# Nanobody mutations at the tryptophan site of a Rhizobium DUF6894 protein

A lone tryptophan sits in a loop of the target, a DUF6894 domain-containing protein from Rhizobium. The site around it combines loop aspartates, hydrophobic strand residues and a glutamate-rich helix. The binder is a nanobody, and each chain is numbered sequentially. All structures and binding effects here are computed predictions, not measurements.

Target sequence: MLYYFNLCSDDWIDIDQQGVDLPTLEDARREADRAAREMVAELVLENRRIDGLRFEIADQDGNRLETVRFRDVIRFE

Starting nanobody: QLQLVESGGGLVQAGGSMRLSCAASRRKIPLSMGWHRQAPGKQRELVAKIIGTITTYADSVKGRFTISRDNTKNTVYLQMNSLKVEDTAVYYCAAPTMFPPEGYWGQGTQVTVSS

Predicted structure:
């Protein structure tokens, strides 16, 4: 099934117009989580804020299926 | 001010392969990067996009093109395999800033695929 990974912040949105064919929503969530972790690591190295950043996962009908917040992909104990 | 410079274009036979590079300078390469192309007389189209580890592709290039990023070299790549004459275009890398969408664009590199 085709999943769309919109990258969102408080001030802007990067709409995914192409999508990725993945077997399940769980697979899409894992891809977004993995991508968010890599991006958070880069933002930390650049001393930049991550607050407000998230993936909004949608299906091909435009239904919002899941939100993966960047602040939630980091473990703090 | 982000600067983007494409390289690696040129003339290639149909069925061949080519790798484009997009080197970023003055700033770390952004979280979201794309390759676009514009054939003569056509609108610019998004070919491939990379957002962290997520990659997406236009249907016309799926299975043939691969976008990748090397943060240590501050560079994004487009590996193009099984090239077709219809892949002939100027290829641009871009880092669109979302809303307003002007973004940062390179100067372009010509890819010509001959039969």
């Amino acid at each position: 099934m085709l999943y769309y990974f919109n990258l969102c912040s408080d001030d802007w949105i990067d709409i995914d117009q192409q999508g990725v064919d993945l077997p399940t929503l769980e697979d899409a969530r894992r891809e977004a989580d993995r991508a968010a972790r890599e991006m958070v690591a880069e933002l930390v190295l650049e001393n930049r804020r991550i607050d407000g950043l998230r993936f909004e996962i949608a299906d091909q009908d435009g239904n919002r299926l899941e939100t993966v917040r960047f602040r939630d992909v980091i473990r703090f104990e | 001010q982000l600067q983007l410079v494409e390289s690696g274009g040129g003339l290639v036979q149909a069925g061949g392969s080519m790798r484009l590079s997009c080197a970023a300078s003055r700033r770390k390469i952004p979280l979201s990067m794309g390759w676009h192309r514009q054939a003569p007389g056509k609108q610019r189209e998004l070919v491939a996009k990379i957002i962290g580890t997520i990659t997406t592709y236009a249907d016309s290039v799926k299975g043939r093109f691969t976008i990748s990023r090397d943060n240590t070299k501050n560079t994004v790549y487009l590996q193009m395999n099984s090239l077709k004459v219809e892949d002939t275009a100027v290829y641009y890398c871009a880092a669109p800033t979302m809303f307003p969408p002007e973004g940062y664009w390179g100067q372009g590199t010509q890819v010509t695929v001959s039969s």

Each step mutates the current lead, the best design so far, and is compared with it.

## Step 1: Gly52Asn

Gly52, in the binder's CDR2, grazes Ala35, Glu38 and Met39 on the target helix. With Gly52Asn, binding is expected to decrease. The variant cannot be placed reliably, possibly because a side chain has little room so near the helix. Glycine stays.

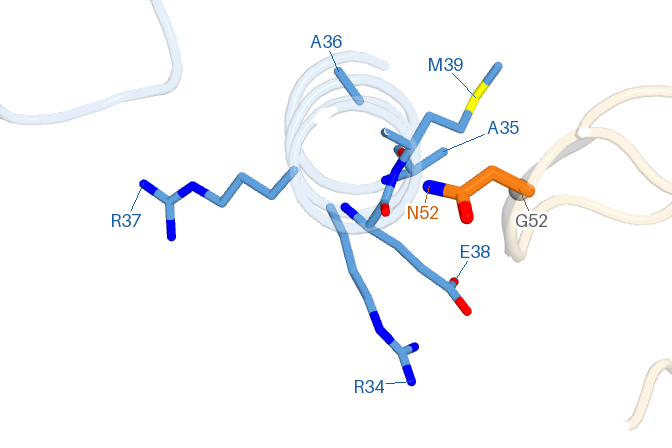
Gly52Asn laid onto the earlier pose, with the old residue gray, the new one orange and target residues Arg34 through Met39 blue. In every panel, a dashed line is a polar contact in that particular model; the discussion ignores those that don't recur across predictions.

## Step 2: Ala58Thr

Framework residue Ala58 lightly touches target Gln18. The Ala58Thr variant is predicted to lose affinity and is dropped. Its binding geometry is uncertain, so crowding by the branched threonine is only a possibility.

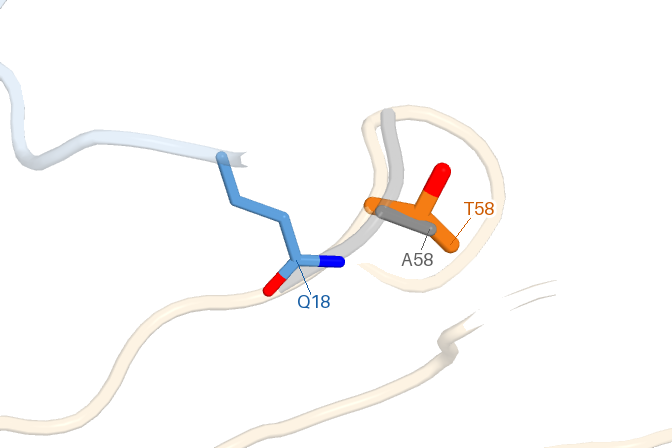
Ala58Thr beside target Gln18.

## Step 3: Gly52Tyr

An aromatic ring replaces the CDR2 glycine that skims target Ala35, Glu38 and Met39. Should Gly52Tyr be made, recognition of the target is predicted to deteriorate. No dependable pose emerges, and lack of space is again a plausible cause. The current lead stands.

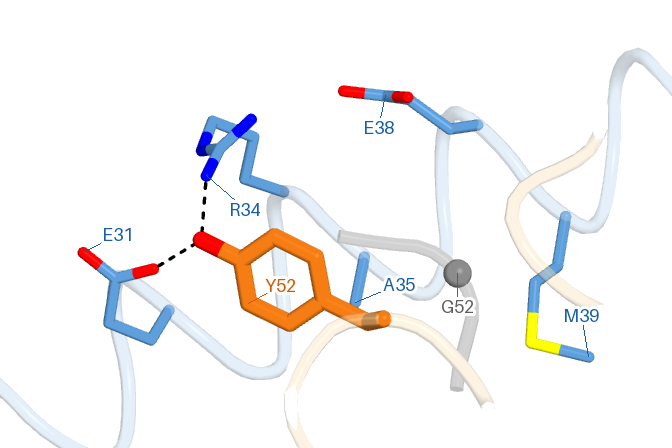
Gly52Tyr with target Glu31, Arg34, Ala35, Glu38 and Met39.

## Step 4: Phe99Asn

Phe99 in CDR3 rests against target Trp12. If Phe99Asn is applied, modelled binding stays about flat. Asn99 finds no lasting partner, binder Ser32 loses its hydrogen bond to target Asp14, and binder Ile51 leaves target Leu7. Binder Thr53 shifts from target Glu38 to Arg34. The ring appears dispensable in this design, but the mutation brings no gain and is not kept.

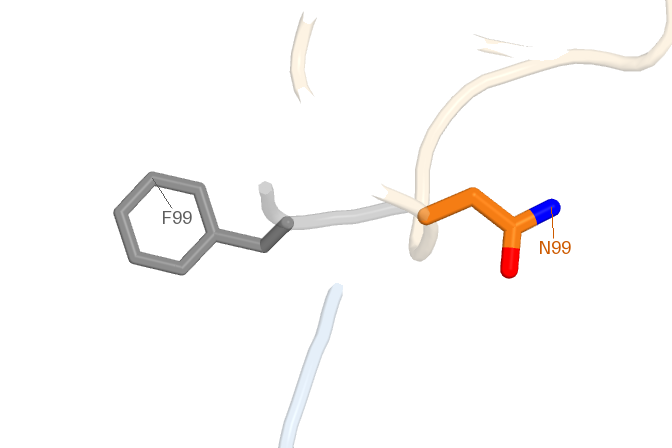
Phe99Asn with the old binder laid onto the new pose and no target residue near enough to draw.

## Step 5: Pro96Lys

Pro96 in CDR3 has no consistent contact with the target. For binding, Pro96Lys is predicted to be beneficial. Lys96 forms a salt bridge with target Asp14, suggesting that positive charge suits this acidic loop.

CDR1 also rearranges. Binder Ile29 gains target Leu43 and Glu46, binder Lys28 leaves that glutamate, and binder Leu31 trades target Met39 and Leu43 for Leu7. This variant becomes the current lead.

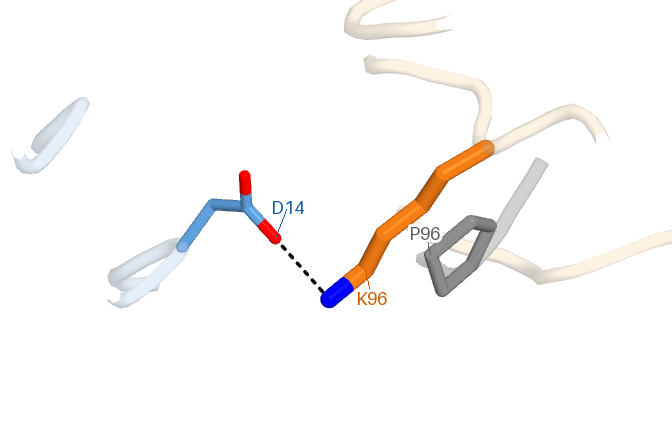
Pro96Lys beside target Asp14.

## Step 6: Ile51Leu

Ile51 in CDR2 lies against target Met39 and Phe55. With Ile51Leu, binding is expected to stay about level with the current lead. Leu51 keeps both contacts and adds target Leu7. Meanwhile CDR1 loses packing on target Leu43 and Asp14, and binder Lys28 approaches the like charge of target Arg48. This hydrophobic patch seems to accept either isomer, and isoleucine stays.

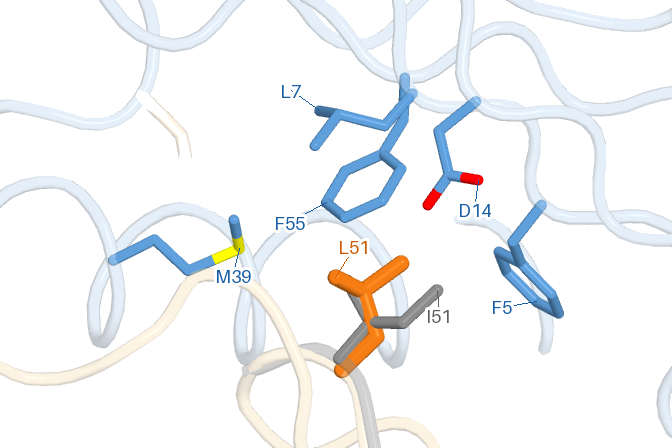
Ile51Leu among target Phe5, Leu7, Asp14, Met39 and Phe55.

## Step 7: Thr53Ala

Thr53 in CDR2 sits against target Arg34 and Glu38 and hydrogen bonds to the backbone of target Ala35. The Thr53Ala variant loses predicted affinity. Its pose is unresolved, but alanine lacks the hydroxyl needed for that bond, which may account for the loss. Threonine is retained.

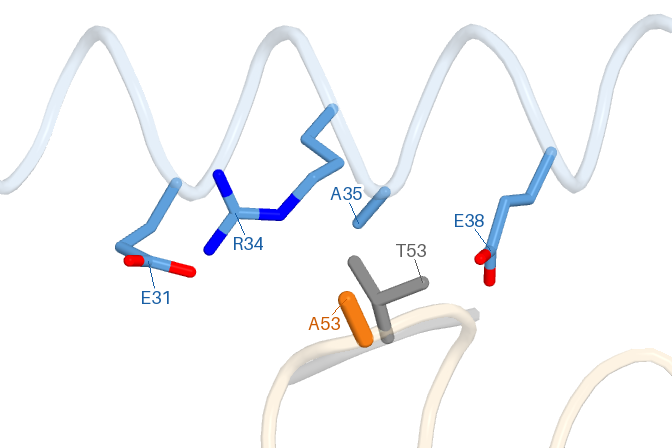
Thr53Ala with target Glu31, Arg34, Ala35 and Glu38.

## Step 8: Gly52His

Histidine replaces the CDR2 glycine that brushes target Ala35, Glu38 and Met39. Should Gly52His be made, recognition is expected to deteriorate sharply. The variant has no trustworthy pose and is set aside. Its rigid ring probably cannot fit between the loop and the helix.

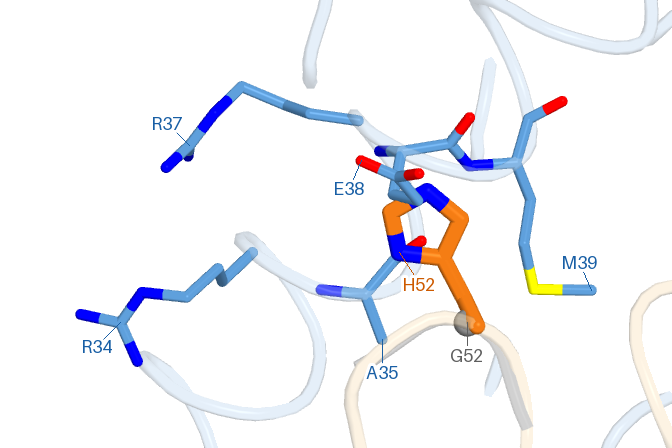
Gly52His laid onto the earlier pose, with target Arg34, Ala35, Arg37, Glu38 and Met39.

## Step 9: Gly52Met

Methionine brings a flexible, nonpolar chain to the same position by target Ala35, Glu38 and Met39. If Gly52Met is applied, computed binding falls steeply. No clear pose results, and glycine again stays. Polar, aromatic and flexible replacements all do worse, pointing to a need for minimal size or for glycine's backbone freedom.

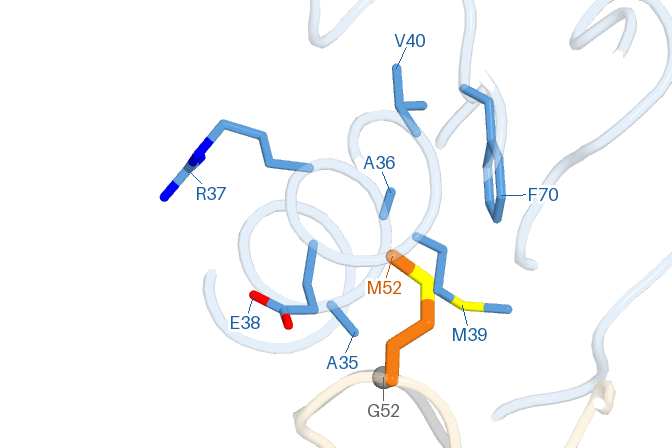
Gly52Met laid onto the earlier pose, with target Ala35 through Val40 and Phe70.

## Step 10: Met98Tyr

Met98 in CDR3 leans on target Trp12. Met98Tyr is predicted to be very harmful to binding and is discarded. The new contacts cannot be assigned with confidence. Methionine may bend around the tryptophan in a way that a broad, stiff ring cannot.

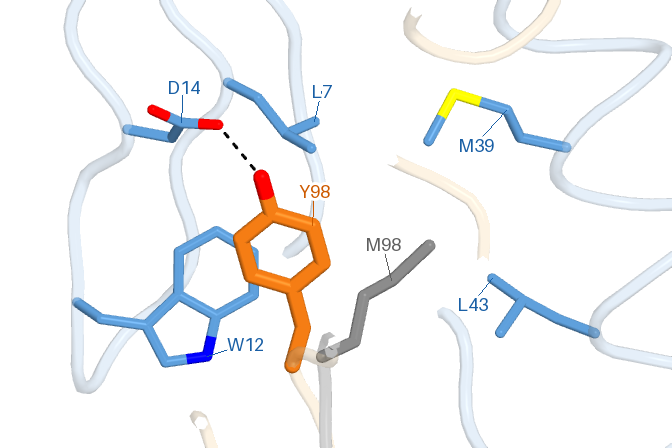
Met98Tyr among target Leu7, Trp12, Asp14, Met39 and Leu43.

## Step 11: Thr53Lys

A long, positive side chain replaces binder Thr53, which contacts target Arg34, Glu38 and the Ala35 backbone. With Thr53Lys, binding is expected to decrease greatly, so the current lead is unchanged. There is no reliable pose to inspect. Although target Glu38 offers an opposite charge, lysine probably forfeits the short hydrogen bond and may be repelled by target Arg34.

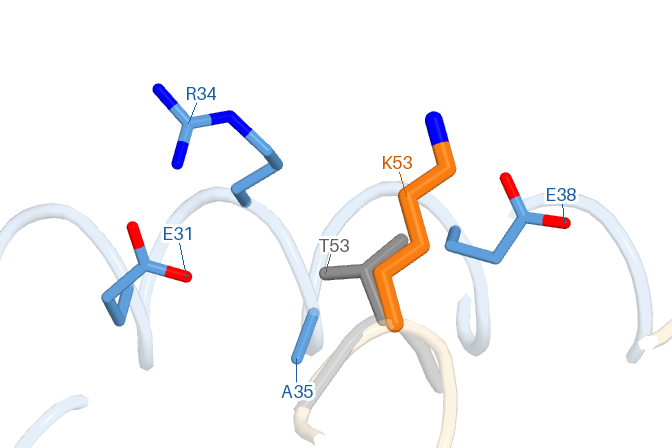
Thr53Lys laid onto the earlier pose, with target Glu31, Arg34, Ala35 and Glu38.

## Step 12: Pro30Leu

Pro30 in CDR1 makes no persistent target contact. The Pro30Leu variant gains a great deal of predicted affinity and becomes the current lead. Leu30 only grazes target Glu42, while binder Lys49 gains a salt bridge to target Asp16 and a hydrogen bond to target Gln18. The leucine's own contact hardly explains so large an effect. Removing proline's backbone constraint may let the binder settle more favorably.

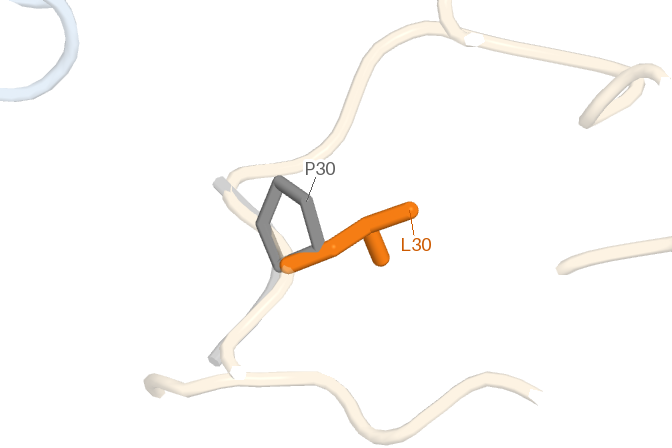
Pro30Leu, with no target residue close enough to draw.

## Step 13: Gly103Thr

Gly103, near the end of CDR3, has no regular partner on the target. Should Gly103Thr be made, modelled recognition deteriorates severely. Thr103 has no partner either, and binder Lys49 loses its salt bridge to target Asp16. The effect is probably indirect, perhaps through a loop shape that needs glycine. The mutation is dropped.

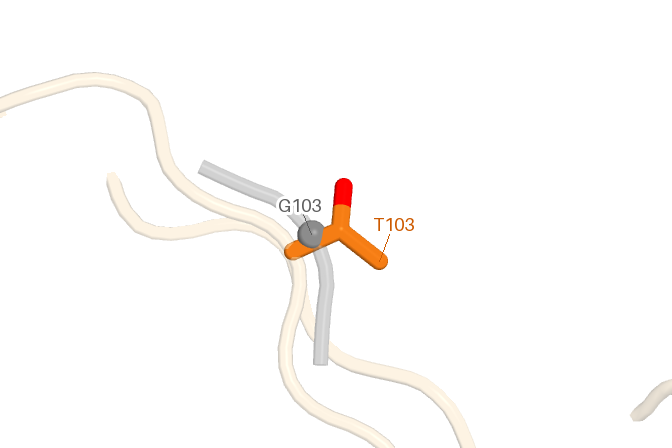
Gly103Thr, with no target residue within drawing range.

## Step 14: Lys28Ile

Lys28 in CDR1 makes glancing contact with target Glu42. If Lys28Ile is applied, predicted binding goes up. Ile28 does not engage the target steadily, but binder Arg27 now lies against target Glu42 and forms a salt bridge with it. Binder Ile29 moves from target Leu43, Glu46 and Arg48 to Glu38. The benefit likely comes from this repositioning along the helix, and the mutation is carried forward.

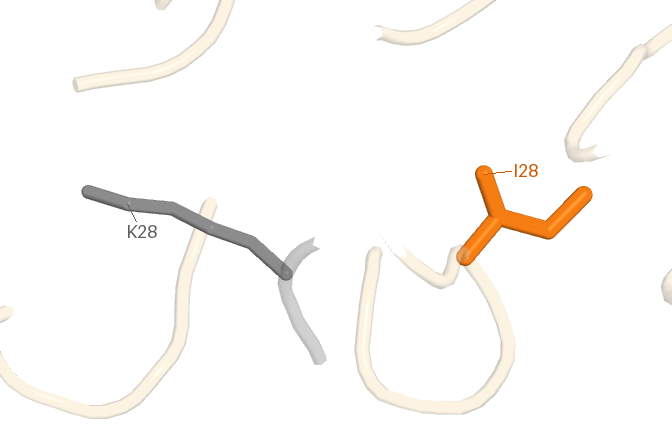
Lys28Ile with the old binder laid onto the new pose and no target residue near enough to show.

## Step 15: Pro101Leu

Pro101 in CDR3 nestles against target Trp12. For binding, Pro101Leu is predicted to be harmful. Leu101 still meets the tryptophan, and binder Ile54 gains target Glu31. However, binder Ser32 and Lys49 lose their polar links to target Asp14, and the lysine also loses its hydrogen bond to the target Ile15 backbone. Proline, which is kept, may hold the binder in register with this loop.

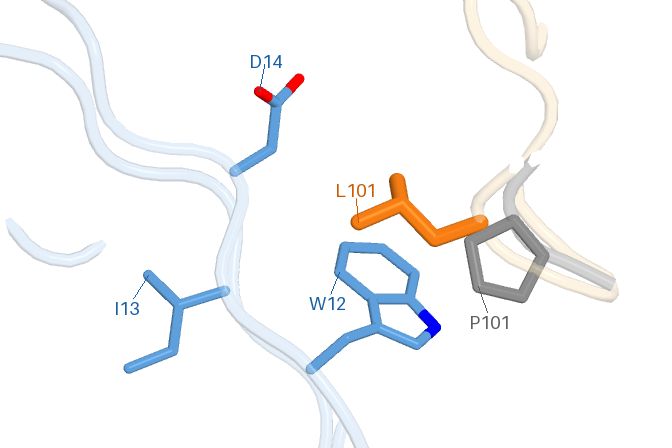
Pro101Leu beside target Trp12, Ile13 and Asp14.

## Step 16: Pro101Gly

Glycine removes the CDR3 proline ring that rests on target Trp12. The Pro101Gly variant is predicted to lose affinity heavily and is not adopted. Gly101 scarcely reaches the tryptophan, although binder Lys96 gains a hydrogen bond to the target Ile13 backbone. Leucine gives up proline's rigidity, whereas glycine gives up most of the packing too, which may explain the larger loss.

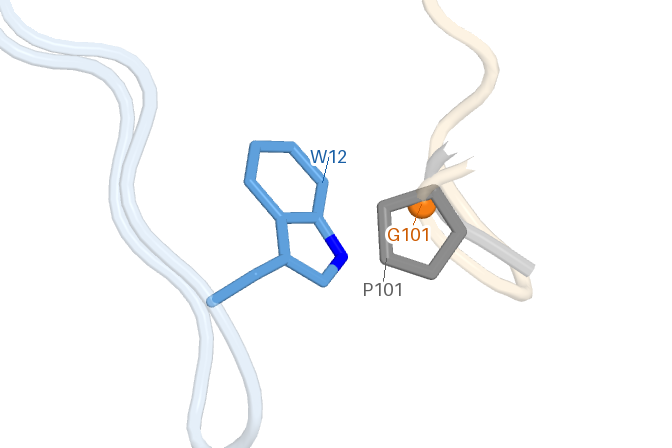
Pro101Gly beside target Trp12.

## The resulting design

The best design overall carries Lys28Ile, Pro30Leu and Pro96Lys. It is predicted to bind far better than the start, and its interface is modelled with confidence.

Final nanobody: QLQLVESGGGLVQAGGSMRLSCAASRRIILLSMGWHRQAPGKQRELVAKIIGTITTYADSVKGRFTISRDNTKNTVYLQMNSLKVEDTAVYYCAAKTMFPPEGYWGQGTQVTVSS

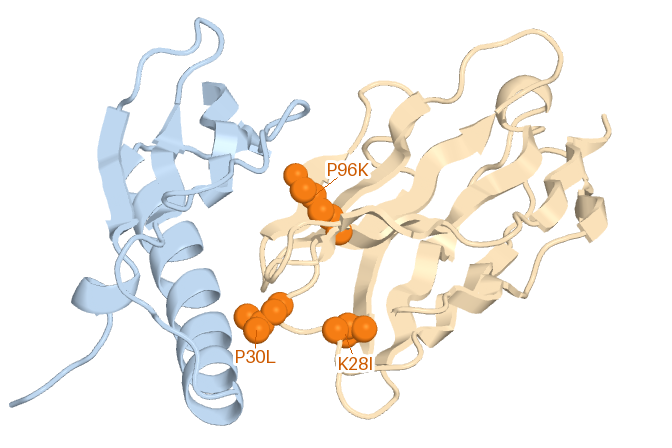
The whole final complex, with the target pale blue, the binder pale orange and the side chains that differ from the start as orange spheres.

## What this target wants from a binder

Along the target helix, the predictions favor nonpolar packing flanked by positive charge. In the final model, binder Leu30 contacts target Met39, Glu42 and Leu43, and binder Ile29 contacts target Glu38 and Glu42. Binder Arg27 and Arg69 pair with target Glu42 and Glu38, respectively.

In CDR2, they favor glycine at 52 and threonine at 53, which bonds to the target Ala35 backbone. Aliphatic side chains cover the adjoining patch: binder Ile54 meets target Phe5, Ala35 and Phe55, and position 51 accepts isoleucine or leucine.

The target's acidic loop suits hydrogen bond donors and cations. Binder Ser32 and Lys49 hold target Asp14, while binder Thr56 and the Leu46 backbone hold target Gln18. Lysine is also favored at binder position 96, though its salt bridge is not among the final contacts. Target Trp12 is best served by binder Met98 and Pro101. Binder Phe99 ends up against target Leu43 and Arg48, but appears replaceable in the starting design.

The predictions disfavor larger residues at binder position 52, alanine or lysine at 53, threonine at 58 or 103, tyrosine at 98, and leucine or glycine at 101. They favor preserving the close-fitting contacts: every gain comes from a position that previously had little or no target contact, although such positions are not automatically safe to change.